Scientist: The target is the acetolactate synthase 2 small subunit from Kangiellaceae, or possibly one domain of it: MSRTSNIKIIAKNSLGSLERILRLVRHRGFEVSYFEANSYDIEDGLAITMQVTGERQESNLFHQLYKLVDVIEVNLNSHQKVRSCLGND

The starting antibody Fv is: VH: QVQLVQSGAEVKKPGSSVKVSCKASGGSFRNYGYSWVRQAPGQGLEWMGGIAQRLGRINYAQKFQGRVTITADESTSTAYMELSSLRSEDTAVYYCARGIYDEELQRIDLNYGMAIWGQGTTVTVSS VL: QSALTQPASVSASPGQSITISCTGTSSDEDLGDDVSWYQQHPGKAPKLLIFDVSERPSGVSHRFSGSKSGNTASLTISGLQAEDEADYYCASEDESFRLVFGTGTKVTVL

Folding the sequences together gives this model.
């Protein structure tokens, strides 16, 4: 059963950082249902909020995101509500 | 070819410290994580800790927390492991090993896929 | 912290296949997708056989394969040869980014 998780990332605002983060998320088998990125300092940082859905545990994605050079912080807030017709949360 | 060359064997007294070096030749040093793994005579592999300098991360095995210090010097492409308050059970071969760097994702994996190992440094602790 | 559980020894005749299990303890959650396997001959540094559960580095024989199901990873050696006689270790990263090795398996070729 797929689960939806909220992830917050503080990342370096480098060329390609958003693409690399999203590529990792998809390579780990998660689909992105919500994505927001805000520059809070043009030189230094991005604050990213996303919702992802997948069958793997979110901790797997958390551990992989933490290994990206672009990523400074990762915080995981899971929402286990499932809007699927089959899902009994 | 990438090689990890470690410092030579050491004989130490209980209570002292040892610092083992691991010099990487070839390739970029800063893009990799370096781990330290030891093996006592007749025993299995035991991870001590590792460093991924570009991520600003140093991880230690809980068993060694407080006794082990792992550092790296990018300018000399050398990683170091220092173990303090040595005991006879610290007698072992100490290995350094290099993890994986994924260039496309710019992901530095500290701990798995360690394909490059140093030759090992024998540390003997005897009174 | 806790070692991953492996059988202490496995033996088989040349040409046969063997499988070595690697299981997380009840105090560990799931094994991650970063399970790796190492071969070690006496007096030598470990050699990487498998990483990321099932990936073989260049130069490693296709006789070695890895898989994972639930909290158990497996290394399979097909077509067992005399030089496969060695110690084998699994490793996986825990939730605190600490590497944990398995207890080790001695493979004997009969």
């Amino acid at each position: 059963m797929s689960r939806t998780s909220n992830i917050k990332i503080i990342a370096k605002n480098s060329l390609g950082s958003l693409e690399r983060i999203l590529r990792l998320v998809r390579h780990r088998g998660f689909e992105v249902s919500y994505f927001e990125a805000n520059s809070y300092d043009i030189e230094d940082g991005l604050a990213i909020t996303m919702q992802v859905t997948g069958e793997r545990q979110e901790s797997n994605l958390f551990h992989q995101l933490y290994k990206l050079v672009d990523v400074i912080e990762v915080n995981l807030n899971s929402h286990q509500k499932v809007r699927s017709c089959l899902g009994n949360d | 070819q990438v090689q990890l060359v470690q410092s030579g064997a050491e004989v130490k007294k209980p209570g002292s410290s040892v610092k083992v070096s691991c010099k990487a030749s070839g390739g970029s040093f800063r893009n990799y994580g370096y781990s330290w793994v030891r093996q006592a005579p007749g025993q299995g592999l035991e991870w001590m800790g590792g460093i991924a300098q570009r991520l600003g991360r140093i991880n230690y095995a809980q068993k060694f927390q407080g006794r082990v210090t792992i550092t790296a010097d990018e300018s000399t492409s050398t990683a170091y492991m220092e173990l303090s308050s040595l005991r006879s059970e610290d007698t072992a071969v100490y290995y350094c090993a290099r993890g994986i760097y994924d260039e496309e994702l710019q992901r530095i994996d500290l701990n798995y896929g360690m394909a490059i190992w140093g030759q090992g440094t024998t540390v003997t602790v005897s009174s | 912290q806790s070692a991953l559980t492996q059988p202490a020894s496995v033996s088989a005749s040349p040409g046969q296949s063997i499988t070595i299990s690697c299981t997380g303890t009840s105090s560990d959650e799931d094994l991650g997708d970063d399970v790796s396997w190492y071969q070690q001959h006496p007096g030598k540094a470990p050699k990487l056989l498998i990483f990321d559960v099932s990936e073989r580095p260049s130069g490693v024989s296709h006789r070695f394969s890895g898989s994972k199901s639930g909290n158990t990873a497996s290394l399979t050696i097909s077509g067992l040869q005399a030089e496969d006689e060695a110690d084998y270790y699994c490793a996986s990263e825990d939730e605190s980014f600490r590497l944990v090795f398995g207890t080790g398996t001695k493979v004997t070729v009969l």

Colleague: All structures and binding changes here are computed predictions, unconfirmed by measurement.

Scientist: The first candidate carries H:G56D, H:Y112T and L:F97Y, with H: and L: marking the sequentially numbered heavy and light chains, and target residues unprefixed. H:G56 has no stable contact, H:Y112 grazes K67, and L:F97 rests against F62, H63, Y66 and K67. Is it worth pursuing for binding?

Colleague: Yes, it is predicted to bind better and becomes the reference, the design we build on. L:Y97 hydrogen-bonds to K81 and the H63 backbone, H:D56 skims R83, S84 and C85, and H:T112 still grazes K67. The added tyrosine hydroxyl plausibly helps, though its effect isn't isolated.

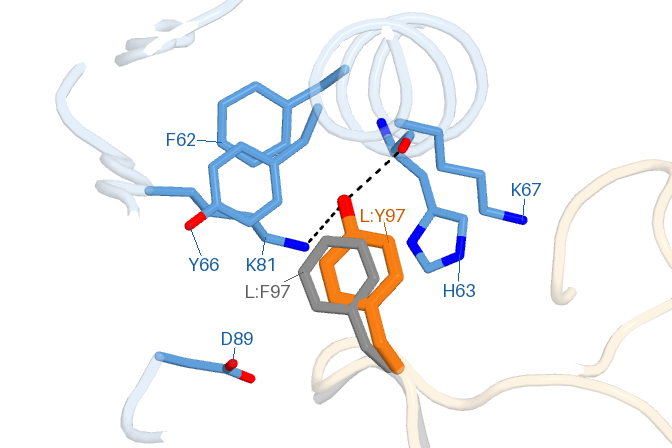
L:F97Y near F62, H63, Y66, K67 and K81, with the old side chain gray, the new one orange and target residues blue. Each close-up shows one of several predicted models, with close polar atoms joined by dashes; the text counts only contacts that most of the models share.

Scientist: H:R54 lies against V69, and L:Y97 bonds to H63 and K81. Can H:R54L with L:Y97F be regarded as beneficial?

Colleague: No, the pair is predicted to be detrimental. H:L54 still meets V69, and L:F97 contacts F62, H63 and Y66, but without the hydroxyl both hydrogen bonds vanish. That may explain the decline, although losing the arginine could also contribute.

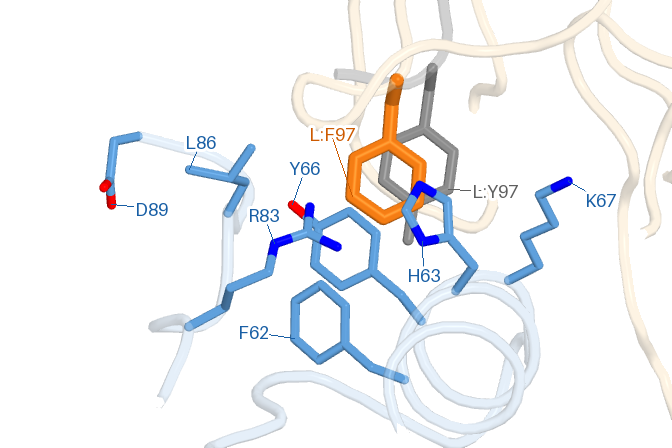
L:Y97F beside target F62, H63, Y66 and K67.

Scientist: H:L105 touches R23 and L24, L:E29 hydrogen-bonds to S59, and L:E93 bonds to H63 and pairs with K67. Does binding get worse or better with H:L105I, L:E29Y and L:E93D?

Colleague: Worse, the predictions say. H:I105 trades L24 for L68, L:Y29 has no lasting contact, and L:D93 hardly reaches K67, which pairs with L:D34 instead. Aspartate may be too short to do the glutamate's job.

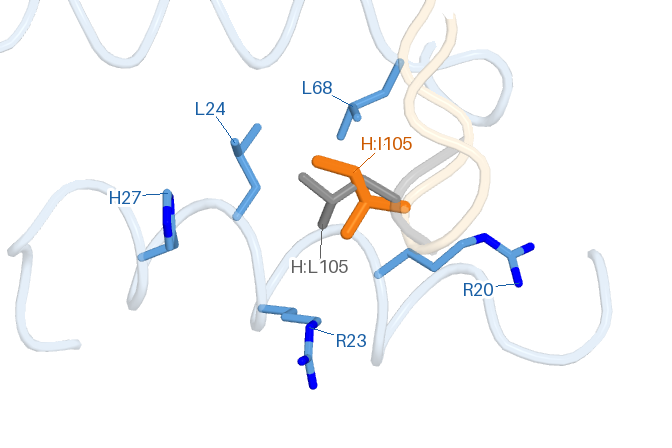
H:L105I among target R20, R23, L24 and L68.

Scientist: Assume H:R54L, L:L31Q and L:E93S are introduced. H:R54 touches V69, L:L31 has no regular partner, and L:E93 holds H63 and K67. Is binding predicted to drop?

Colleague: Yes, it's predicted to drop sharply. H:L54 keeps V69, while neither L:Q31 nor L:S93 holds the target. The H:E104 salt bridge to R23 also goes. I suspect removing the acid beside K67 is costly.

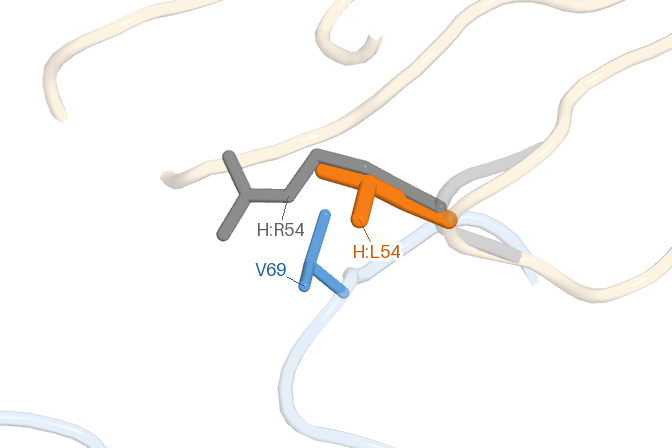
H:R54L next to target V69.

Scientist: L:E29 bonds to S59, and L:Y97 to K81 and the H63 backbone. Is a candidate with L:E29I and L:Y97H worth pursuing?

Colleague: No, its computed binding is worse. L:I29 loses S59, and L:H97 bonds to H63 but leaves K67 and K81. The pose shifts too, perhaps because isoleucine offers no polar group and histidine lacks tyrosine's reach.

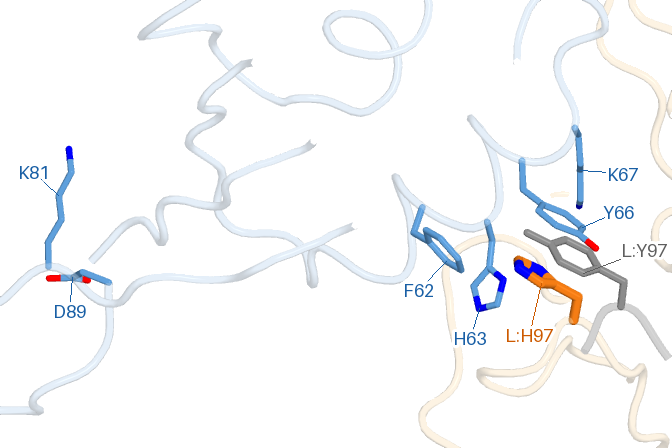
L:Y97H with target F62, H63, Y66, K67 and K81.

Scientist: H:R54 contacts V69, L:L31 has no stable partner, and L:G32 brushes N60. Can H:R54E, L:L31D and L:G32R count as beneficial?

Colleague: No, they are modelled as detrimental. H:E54 keeps V69 and gains a salt bridge to K12, L:D31 brushes N60, and L:R32 finds no partner. Backbone hydrogen bonds from H:L55 to R83 and L:E95 to K81 disappear, possibly outweighing the new bridge.

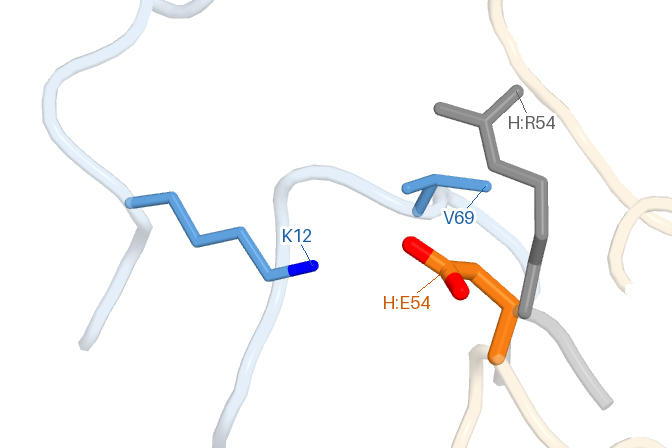
H:R54E with target K12 and V69.

Scientist: H:R107 bonds to Q64 and lies against K67 and L68, close to the similarly positive R28. H:D109 pairs with K67. Is binding worse or better with H:R107K and H:D109E?

Colleague: Better, by prediction, so this becomes the reference. H:K107 keeps those contacts and packs against Q64, though R28 remains close. H:E109 adds packing to the K67 salt bridge, and L:D34 now engages H63, Q64 and K67. The slimmer base and longer acid may together let this polar cluster fit more closely.

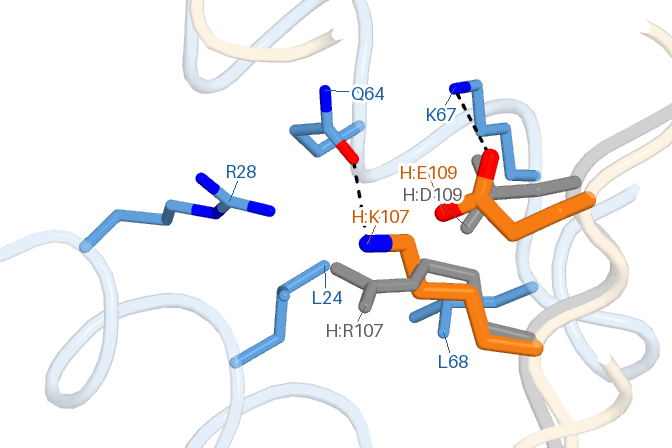
H:R107K and H:D109E near target R28, Q64, K67 and L68.

Scientist: Suppose we introduce H:R57G, H:Q106E and L:D34S. H:R57 skims Y66, K67 and S84, H:Q106 contacts R20 and V69, and L:D34 holds H63, Q64 and K67. Is binding expected to fall?

Colleague: Yes, a large fall is expected. H:G57 only grazes L86. H:E106 pairs with R20 but sits near the negative D70, and L:S34 retains only Q64. Repulsion and the lost K67 bridge could both contribute.

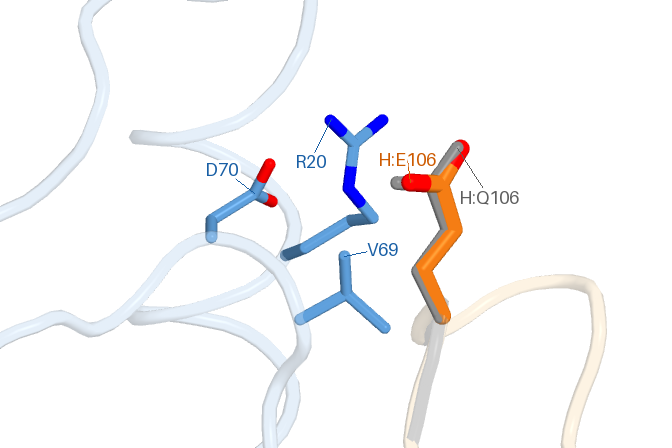
H:Q106E beside target R20, V69 and D70.

Scientist: H:L55 rests on K67 and V69, H:R57 touches the target lightly, and L:D34 pairs with K67. Are H:L55D, H:R57Y and L:D34T worth pursuing?

Colleague: No, predicted binding is far worse. The complex can't be modelled reliably, so there are no contacts to explain why.

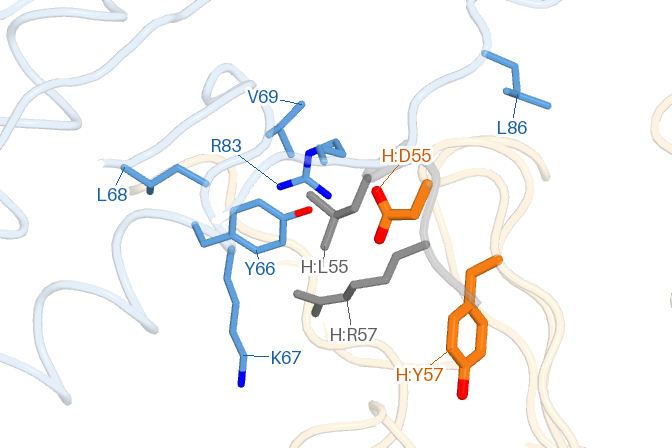
H:L55D and H:R57Y with target Y66, K67, V69 and R83.

Scientist: H:D56 pairs with R83, H:K107 bonds to Q64, and H:I108 touches K67 and V69. Are H:D56F, H:K107M and H:I108Y beneficial for engagement?

Colleague: No, they are predicted to be strongly detrimental. H:Y108 keeps the old contacts, but H:F56 leaves R83 and lies against C85, L86 and G87, and H:M107 gains L24 while losing the Q64 bond. Hydrophobic packing apparently fails to replace the polar links.

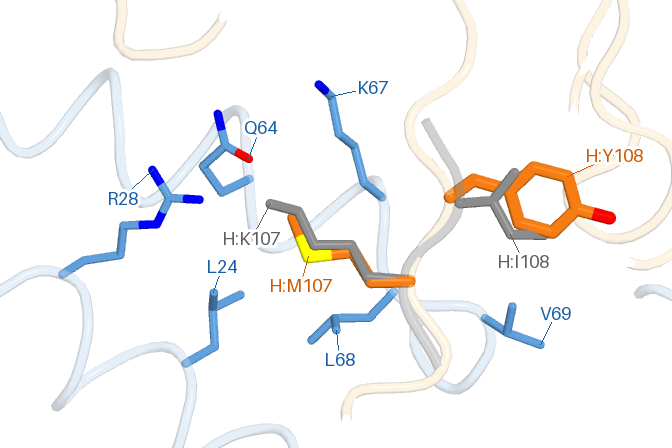
H:K107M and H:I108Y near target L24, Q64, K67 and V69.

Scientist: H:L55 rests on K67 and V69, L:G32 has no partner, and L:Y97 bonds to H63 and K81. Is binding worse or better with H:L55K, L:G32E and L:Y97I?

Colleague: Most likely neither, by prediction, so the reference stays. H:K55 bonds to the backbones of Y66, L68 and V71, and L:E32 engages S59, H63 and R83. These gains may offset the hydrogen bonds L:I97 cannot make.

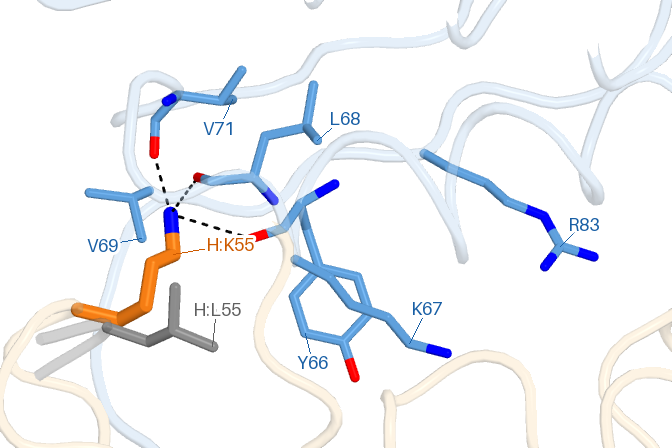
H:L55K beside target Y66, L68, V69 and V71.

Scientist: H:L110 has no regular target contact, and L:E95 just brushes H63 and K81. If H:L110I and L:E95S are introduced, is binding predicted to drop?

Colleague: No, it's predicted to stay about level, and the reference is unchanged. H:I110 also lacks a partner, and L:S95 grazes H63. Both positions seem peripheral.

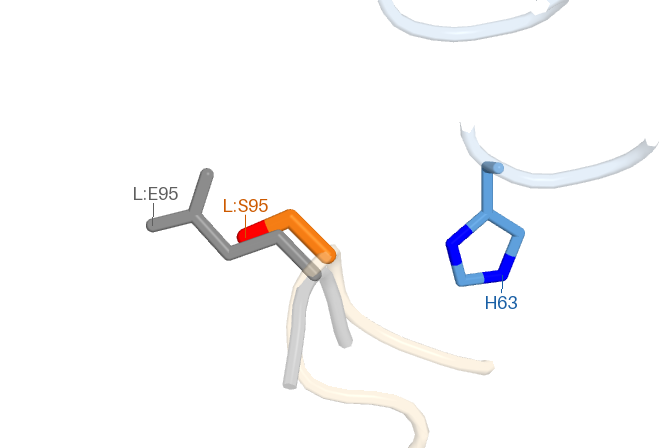
L:E95S beside target H63.

Scientist: H:L55W, H:D56V and H:K107Q replace residues that hold V69, R83 and Q64, respectively. Is this candidate worth pursuing?

Colleague: No, its predicted binding falls steeply. H:W55 leaves V69 for R83, H:V56 loses the salt bridge, and H:Q107 still bonds to Q64. The lost V69 packing and R83 pairing are plausible causes.

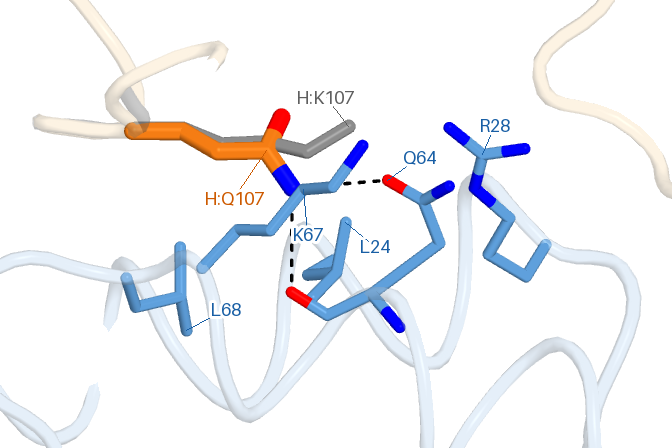
H:K107Q near target R28, Q64, K67 and L68.

Scientist: H:Q53 and L:G32 lack stable contacts, while H:R54 touches V69 and R83. Are H:Q53L, H:R54L and L:G32Y beneficial?

Colleague: No, they are computed to be detrimental. H:L53 stays unengaged and L:Y32 gains N60 and H63, but H:L54 loses the backbone bond to R83 and L:D34 its bond to H63, which may matter more.

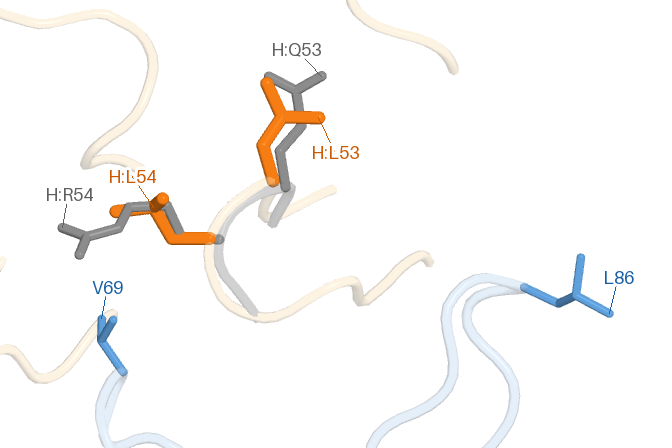
H:R54L and H:Q53L with target V69 and L86.

Scientist: L:D34 pairs with K67, and L:D52 with R28. Is binding worse or better with L:D34Y and L:D52G?

Colleague: Far worse, by prediction. L:Y34 still meets H63 and Q64, but both salt bridges vanish, the likely cause.

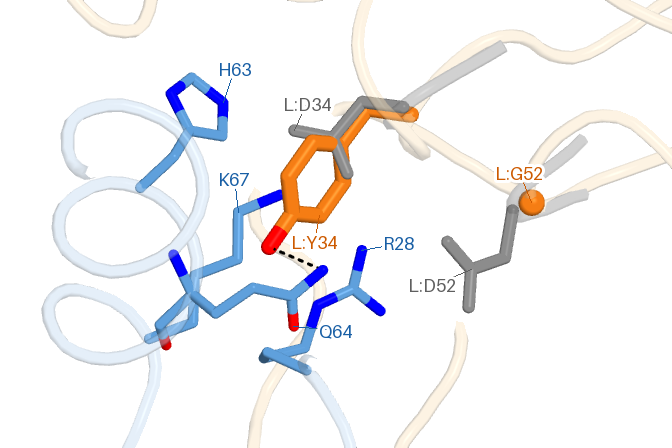
L:D34Y and L:D52G near target R28, H63, Q64 and K67.

Scientist: Suppose H:L55A, H:R57I and L:D34S replace residues that all touch K67. Is binding expected to drop?

Colleague: Yes, it's expected to drop greatly. H:A55 makes only a backbone bond to R83, and the other two disengage. Lost V69 packing and K67 pairing probably both count.

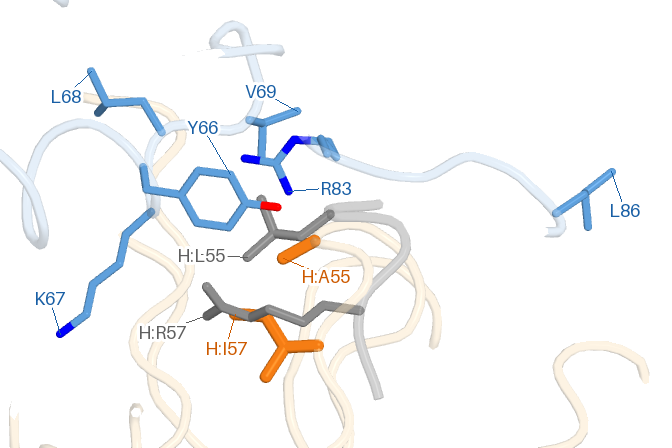
H:L55A and H:R57I with target Y66, K67, V69 and R83.

Scientist: H:Q106 contacts R20 and V69, and L:E95 brushes H63 and K81. Are H:Q106F and L:E95Q worth pursuing?

Colleague: Not for binding, which is predicted to be about unchanged, so the reference stays. L:Q95 remains peripheral, and H:F106 preserves the packing and the backbone bond to V69, which may be what matters there.

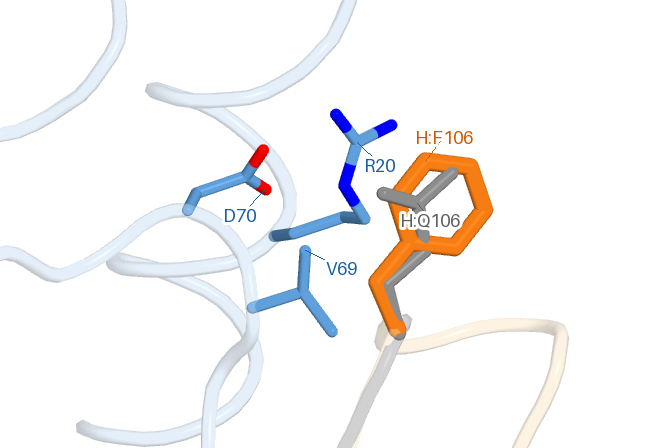
H:Q106F beside target R20, V69 and D70.

Scientist: H:R54 touches V69 and R83, H:I58 has no partner, and L:E93 holds H63 and K67. Are H:R54Y, H:I58L and L:E93S beneficial?

Colleague: No, they are predicted to be very detrimental. H:Y54 keeps only V69, H:L58 skims L86 and G87, and L:S93 disengages, again suggesting that the glutamate matters.

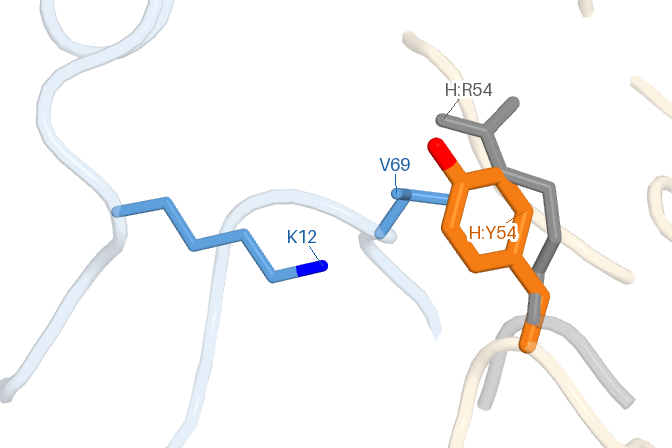
H:R54Y with target K12 and V69.

Scientist: Which design is best overall?

Colleague: The predictions favor the one carrying H:G56D, H:R107K, H:D109E, H:Y112T and L:F97Y: VH: QVQLVQSGAEVKKPGSSVKVSCKASGGSFRNYGYSWVRQAPGQGLEWMGGIAQRLDRINYAQKFQGRVTITADESTSTAYMELSSLRSEDTAVYYCARGIYDEELQKIELNTGMAIWGQGTTVTVSS VL: QSALTQPASVSASPGQSITISCTGTSSDEDLGDDVSWYQQHPGKAPKLLIFDVSERPSGVSHRFSGSKSGNTASLTISGLQAEDEADYYCASEDESYRLVFGTGTKVTVL

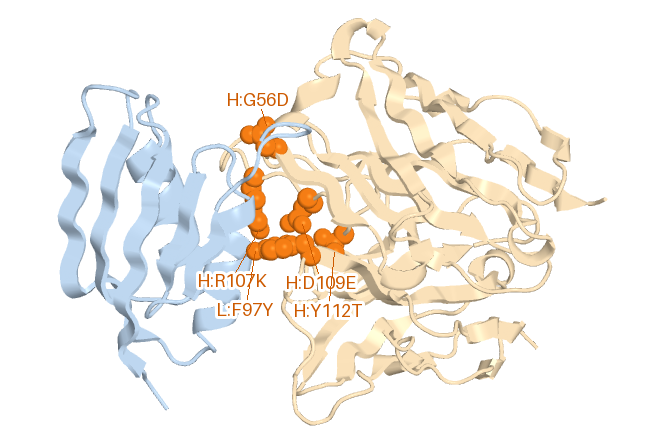
The final complex, target pale blue and binder pale orange, with side chains that differ from the start as orange spheres.

Scientist: What does this target want from a binder?

Colleague: The predictions favor acids facing its basic surface: L:D34, L:E93 and H:E109 around K67, L:D33 and L:D52 at R28, H:E104 at R23 and H:D56 at R83. They also favor L:Y97 at H63 and K81, H:K107 at Q64, H:R54 and H:L55 against V69, and backbone pairing through H:Q106 and H:I108. No substitution is tested alone, but the pattern argues against shortening L:E93, neutralizing L:D34 or H:D56, and replacing H:R54.